Interviewer: How does a nanobody hold a surface that mixes greasy strands with loops rich in polar groups? The target is the cupin domain protein annotated as sugar 3,4-ketoisomerase QdtA, from Larkinella.

Target sequence: MATLYTLKSVKDQITELEKLTGLSFQRSYLIYKVPPGQLRGQHRHQNNHSILFCLTGTVTVFVQSAGCDAFYHLNNPNQALHLIPSDWRLLYDFSPDCIVLALASDLYSRLDYISEPYRPVLLPDKESVLN

Starting nanobody: EVQVVESGGGLVQPGGSLRLSCAASGFTSSGSRLQYAWYRQAPGNQHERVAIISNLGILIYRDSVKGRFTISRDNAKNTGYLQMNSLKSEDTAVYYCATIPLGDDPYRNTDPYWGQGTQVTVSS

Predicted complex (target, then binder):
């Protein structure tokens, strides 16, 4: 089950993610300038843990665990979304200025990826367009 | 050379139906892995997402069209479809199709291929 940490700033706060999550990270990457309509993710993992930050802009992360579905609207860099290997994830509705930082516990391995969701996926639209 | 061509637009009365087609050609791989997305733009408005069907069959609909519009695809024909029912005047726009050839590699960033658009006009 995914966990959303809100890293509150009380002046010069420093947060060590490895201590917060208990993870060691082997890989990091950025997702940015995602074209309109493109989806990212659409998988879960055998072993890999991920932490996602939305450094600027906004993105919606749909997470499907074995027992439930959840939506995380990342719009502040103090939001750290921990995805465990069993969390099937899909990122969509990237704002034009969106930059996502991803931290991963494992090095890349094609064999670690599982594409099939647990259940059929039908997603709602993002409400920010209506405002 | 990759080409994307929309068709099926037209003039229809409120409550009517139209079916838009998005024909994709020139891809080297089969269409079983294409994503189709429909966007629309009315004069004076920004582009807005209407519907997406991902390469894995994941569906996303704009809330205002949910239950009225259905996105689908025919992978053998490399063609996406948007069935539009119970059309309203606010659906009047130019409809654009984007296709994205998605692979299994999460690091591959593939730009969408856009068509030129097809006009949909709903008027009484």
């Amino acid at each position: 089950m995914a966990t959303l940490y809100t890293l509150k700033s009380v002046k010069d706060q420093i947060t060590e993610l490895e201590k917060l999550t208990g993870l060691s990270f082997q890989r990091s990457y950025l997702i940015y300038k995602v074209p309109p309509g493109q989806l990212r993710g659409q998988h879960r993992h055998q072993n890999n843990h991920s932490i996602l930050f939305c450094l600027t802009g906004t993105v919606t992360v749909f997470v499907q665990s074995a027992g439930c579905d959840a939506f995380y609207h990342l719009n502040n860099p103090n939001q750290a979304l921990h995805l465990i290997p069993s969390d099937w994830r899909l990122l969509y509705d990237f704002s034009p200025d969106c930059i996502v930082l991803a931290l991963a516990s494992d090095l890349y391995s094609r064999l670690d990826y599982i594409s099939e969701p647990y259940r059929p996926v039908l997603l709602p639209d993002k409400e920010s367009v209506l405002n | 050379e990759v080409q994307v061509v929309e068709s099926g637009g037209g003039l229809v009365q409120p409550g009517g139906s139209l079916r838009l087609s998005c024909a994709a050609s020139g891809f080297t791989s089969s269409g079983s892995r294409l994503q189709y997305a429909w966007y629309r733009q009315a004069p004076g408005n920004q582009h807005e997402r209407v519907a997406i069907i991902s390469n894995l069959g994941i569906l996303i609909y704009r809330d205002s069209v949910k239950g009225r519009f259905t996105i689908s695809r025919d992978n053998a024909k490399n063609t996406g479809y948007l069935q539009m029912n119970s059309l309203k005047s606010e659906d009047t726009a130019v409809y654009y199709c984007a296709t994205i050839p998605l692979g299994d590699d999460p690091y591959r960033n593939t730009d969408p291929y856009w068509g030129q658009g097809t006009q949909v006009t709903v008027s009484s």

Designer: It has to cover hydrocarbon while giving buried polar groups hydrogen-bond partners. All structures and binding effects here are computed, not measured.

Interviewer: What about changing the binder's I to F at position 58 and Y to S at 107?

Designer: That mutant is predicted to bind far worse than the start. I58 in CDR2 nestles against target W88, L90, V121 and L123, while Y107 in CDR3 meets target R27, Y29 and Y108. No reliable pose emerges; crowding or the lost ring could be responsible.

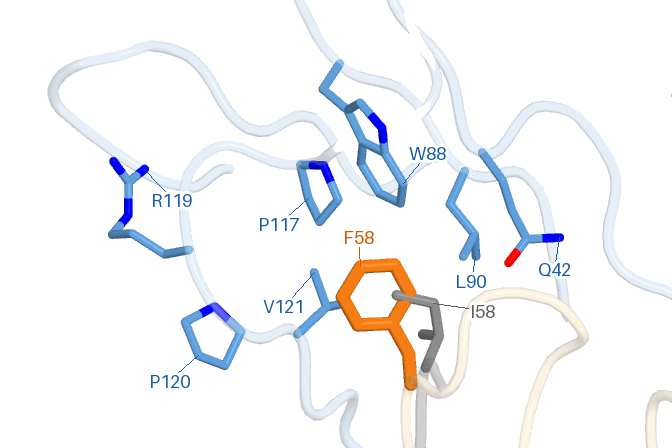
I to F at position 58 is overlaid on the earlier pose near target W88, L90 and V121, with the old side chain gray, the new orange and target residues blue. Dashes in these pictures mark polar contacts in a single prediction; the text counts only contacts that most of the models share.

Interviewer: And N to F at position 55?

Designer: It is a far poorer predicted binder, with no dependable placement. N55 hydrogen-bonds to target Q42, which a phenyl ring cannot do.

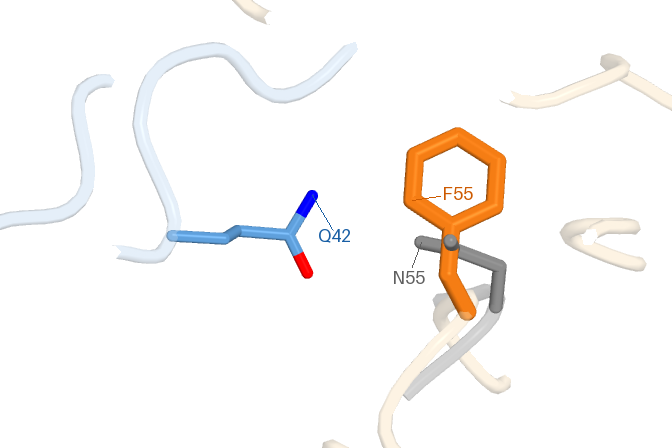
N to F at position 55 is shown beside target Q42.

Interviewer: I to L at position 100?

Designer: That is expected to reduce affinity. I100 in CDR3 rests on target Q38, and leucine leaves the pose uncertain, so the branching probably matters.

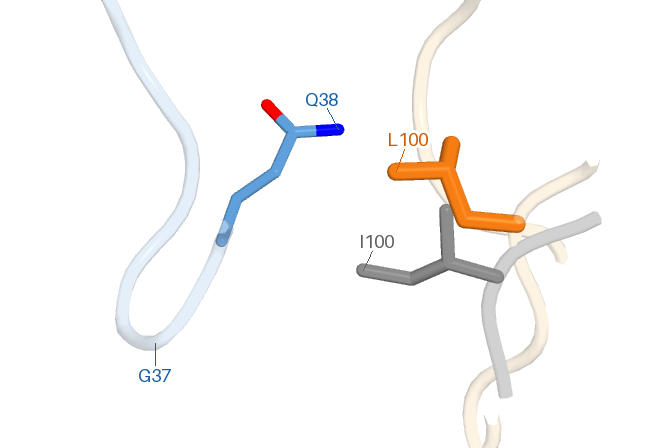
I to L at position 100 appears with target G37 and Q38.

Interviewer: S to N at position 54?

Designer: Binding is much less likely, by the model. S54 also hydrogen-bonds to target Q42. Asparagine is polar too, but yields no convincing pose, perhaps because it is too long.

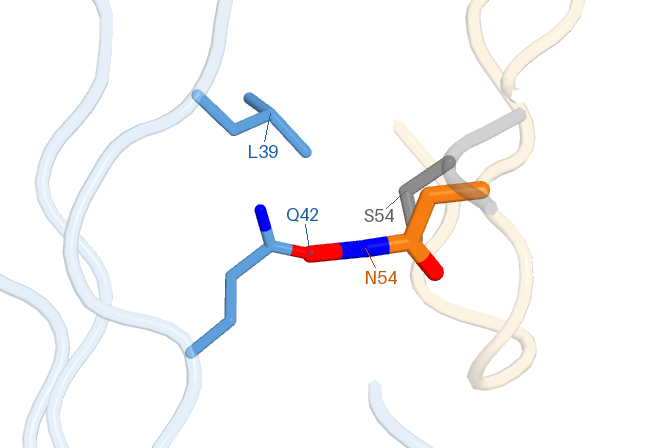
S to N at position 54 is shown near target L39 and Q42.

Interviewer: How about Y to F at position 107 with T to V at 110?

Designer: The pair is predicted to bind better and becomes the best design so far. F107 loses the hydrogen bond to target R27 but stays against target Y29 and Y108, and V110 keeps a backbone bond to target Q38. The backbones of P106 and F107 now bond to target R40, and N109 to the backbone of target Y32 and K33, though P106 and P112 lose packing. The loop seems to resettle, but neither substitution can take sole credit.

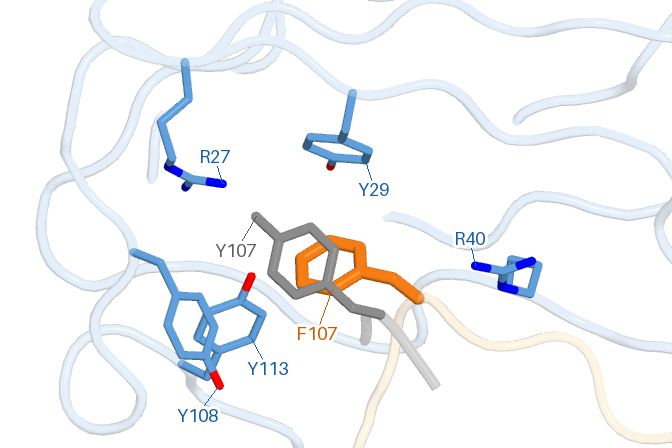
Y to F at position 107 appears among target R27, Y29, R40 and Y108.

Interviewer: From there, N to E at position 55 and N to F at 109?

Designer: Predicted binding is far worse, and no trustworthy pose remains. Phenylalanine cannot reproduce N109's side-chain bonds to target Y32, K33 and R40, and glutamate puts a charge beside target Q42. Either could hurt.

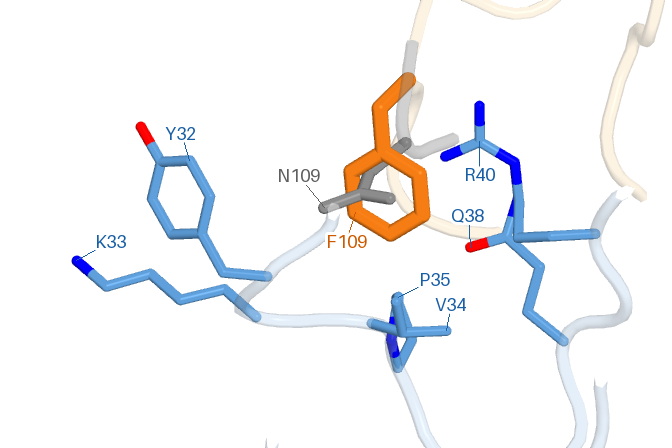
N to F at position 109 is shown with target Y32, K33, P35 and R40.

Interviewer: I to V at position 52, with D to L at 111?

Designer: This is a poorer predicted binder. I52 lies against target G37, a contact valine fails to hold, while either residue at 111 only grazes target P35. The shorter reach is a plausible cause, though the lost charge may also count.

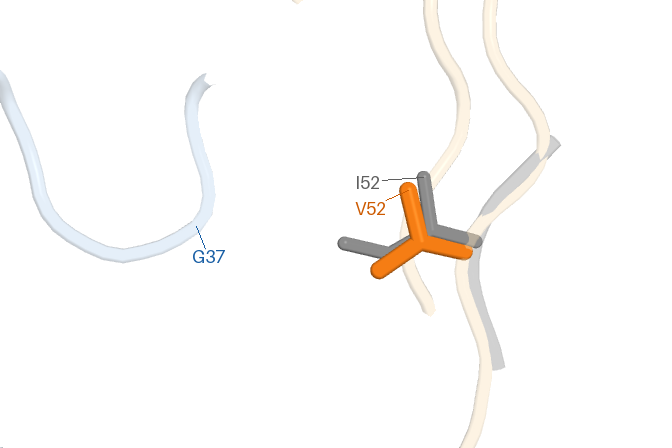
I to V at position 52 appears beside target G37.

Interviewer: L to Q at position 56 and G to I at 57?

Designer: Together they are expected to reduce affinity sharply. L56 leans on target Q42 and S115, and G57 skims target V121. The mutant has no settled pose, possibly through lost hydrophobic packing or a branched residue straining the turn.

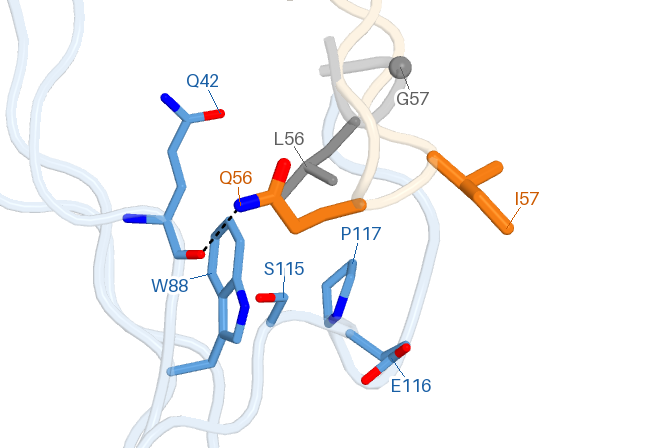
L to Q at position 56 and G to I at 57 are shown near target Q42, W88 and S115.

Interviewer: What about G to N at position 57?

Designer: It is predicted to bind better and is carried forward. Like glycine, asparagine only brushes target V121, so the contacts don't explain the gain.

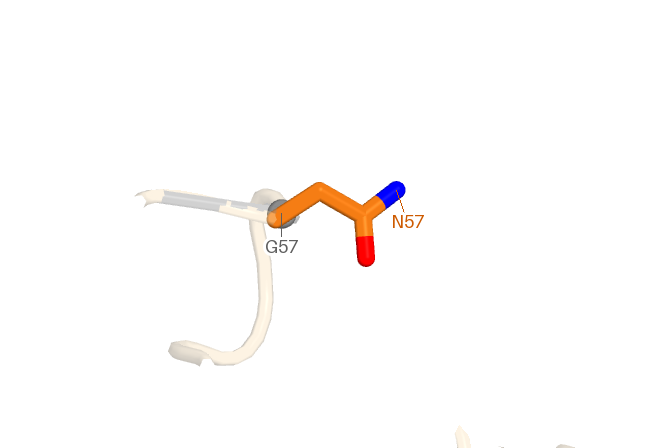
G to N at position 57 is shown, with no target residue close enough to draw.

Interviewer: I to V at position 58?

Designer: That is expected to enhance affinity, giving a new best design so far. Valine keeps target L90, V121 and L123 while letting go of target L39 and W88. A smaller hydrophobe may sit more comfortably against these strands.

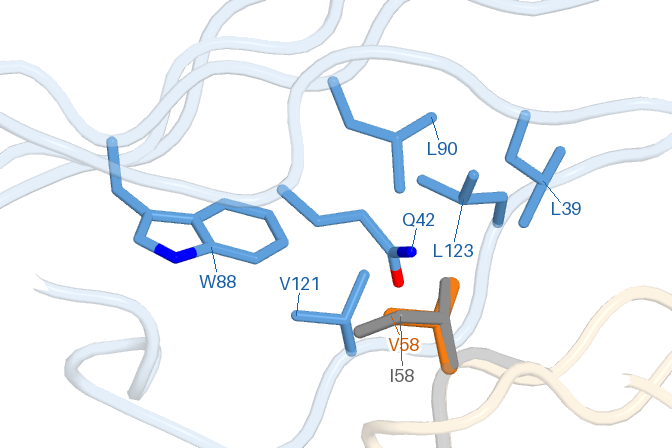
I to V at position 58 appears among target L39, W88, L90, V121 and L123.

Interviewer: R to N at position 33?

Designer: Predicted binding is about the same, so R33 stays. Neither residue at this CDR1 position makes lasting contact with the target.

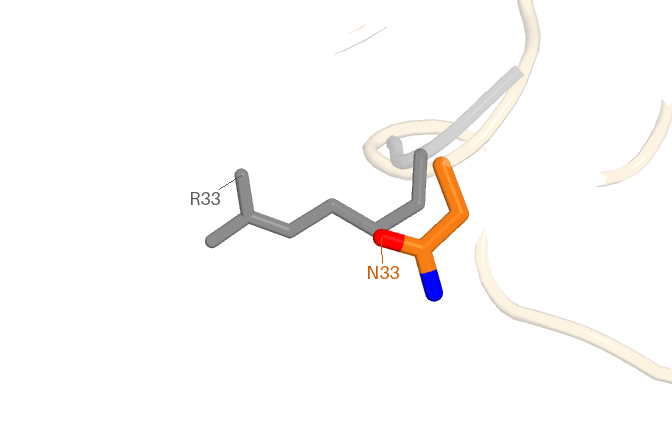
R to N at position 33 is shown, with no target residue near enough to draw.

Interviewer: P to T at position 112?

Designer: Expected affinity hardly moves, and proline is kept. P112 grazes target P35, whereas threonine hydrogen-bonds to target Q38. Meanwhile N109 loses its hold on target K33 and P35, which may cancel the benefit.

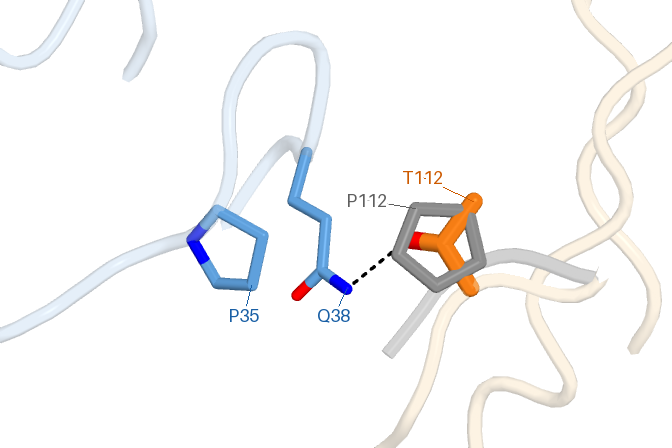
P to T at position 112 appears with target P35 and Q38.

Interviewer: And F back to Y at position 107?

Designer: It is about equally likely to bind, by the model, so F107 remains. Tyrosine keeps target Y29, trades target Y108 for I31, R40, G41 and H43, and bonds through its backbone to target R40. Either ring seems acceptable, hinting that V110 mattered in the earlier pair, although the background has since changed.

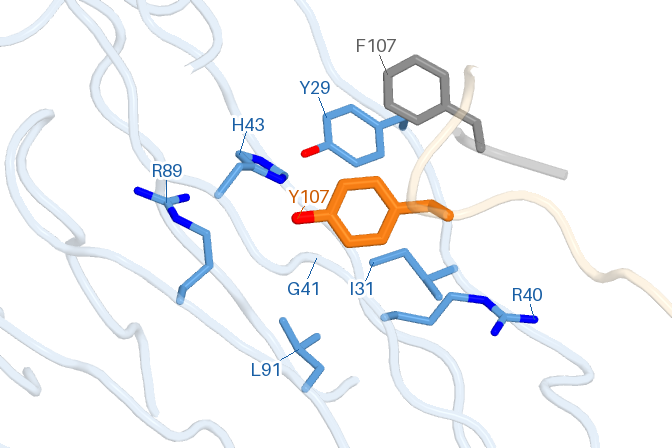
F to Y at position 107 is shown among target Y29, I31, R40, G41 and H43.

Interviewer: I to F at position 60?

Designer: The mutant is a comparable predicted binder and isn't adopted. I60 touches target Y92 and L123; phenylalanine shifts to target L123, P124 and D125. That new packing may be offset as R49 loses its salt bridge to target D125 and I52 leaves target G37.

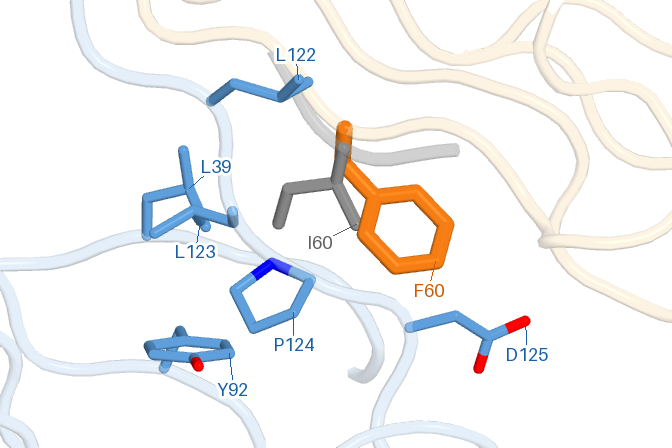
I to F at position 60 appears with target Y92, L123, P124 and D125.

Interviewer: L to V at position 56 with V to W at 58?

Designer: It is predicted to bind far worse, with no credible pose. Tryptophan probably overfills V58's place against target L90, V121 and L123, but shortening L56 could also cost its contact with target Q42 and S115.

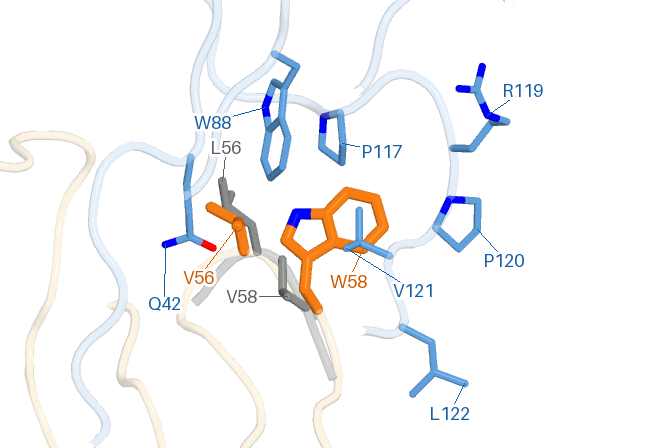
L to V at position 56 and V to W at 58 are overlaid on the earlier pose near target Q42, W88 and V121.

Interviewer: Y to H at position 61?

Designer: The model makes it less likely to bind. Y61 lies against target L122, whereas histidine merely skims target L123 and D125. The smaller, more polar ring presumably covers leucine poorly.

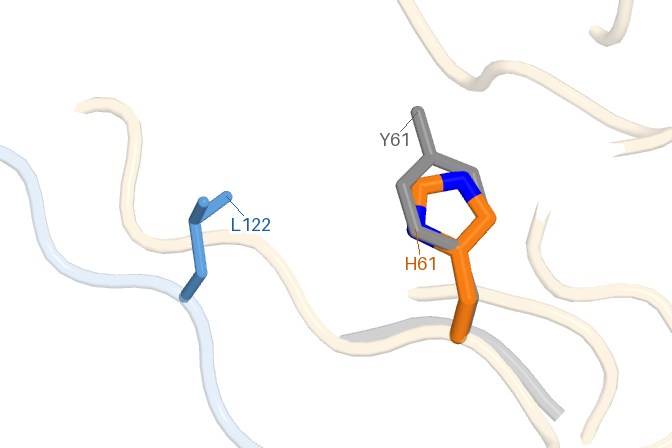
Y to H at position 61 is shown beside target L122.

Interviewer: L to F at position 102?

Designer: Expected affinity is essentially unchanged, so leucine stays. L102 has no steady partner, and phenylalanine only brushes target Q42, apparently too lightly to matter.

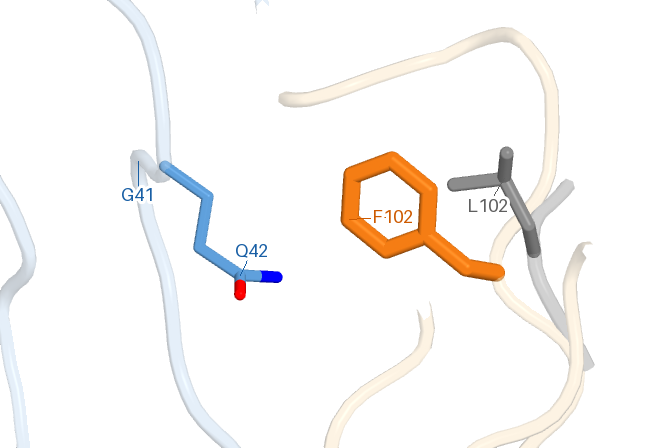
L to F at position 102 appears near target G41 and Q42.

Interviewer: Which design is best overall?

Designer: The one combining G to N at position 57, I to V at 58, Y to F at 107 and T to V at 110. It is predicted to bind far better than the start, with a confidently modelled interface.

Its sequence: EVQVVESGGGLVQPGGSLRLSCAASGFTSSGSRLQYAWYRQAPGNQHERVAIISNLNVLIYRDSVKGRFTISRDNAKNTGYLQMNSLKSEDTAVYYCATIPLGDDPFRNVDPYWGQGTQVTVSS

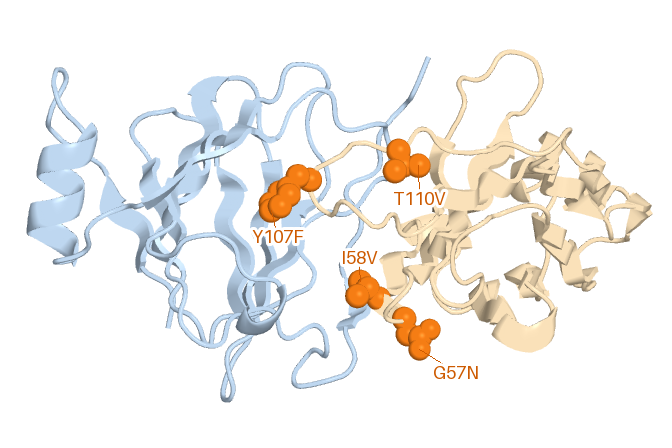
The whole final complex shows the target in pale blue, the binder in pale orange and side chains that differ from the start as orange spheres.

Interviewer: So what does this target want from a binder?

Designer: The predictions favor a CDR2 that pairs L59's backbone with target V121 and L123, flanked by a compact hydrophobe at 58, isoleucine or phenylalanine at 60, and tyrosine at 61. Small polar S54 and N55 suit target Q42, with L56 alongside and I52 reaching target G37. Asparagine is favored at 57, for unclear reasons. Framework R49 and R62 meet the target's acidic D93, D125 and E127.

In CDR3, they favor isoleucine at 100 and valine at 110 by target Q38, an aromatic ring at 107 against target Y29, and N109's hydrogen bonds. They argue against enlarging the polar partners of target Q42 and, less certainly because those substitutions came in pairs, against aromatic bulk at binder positions 58 and 109.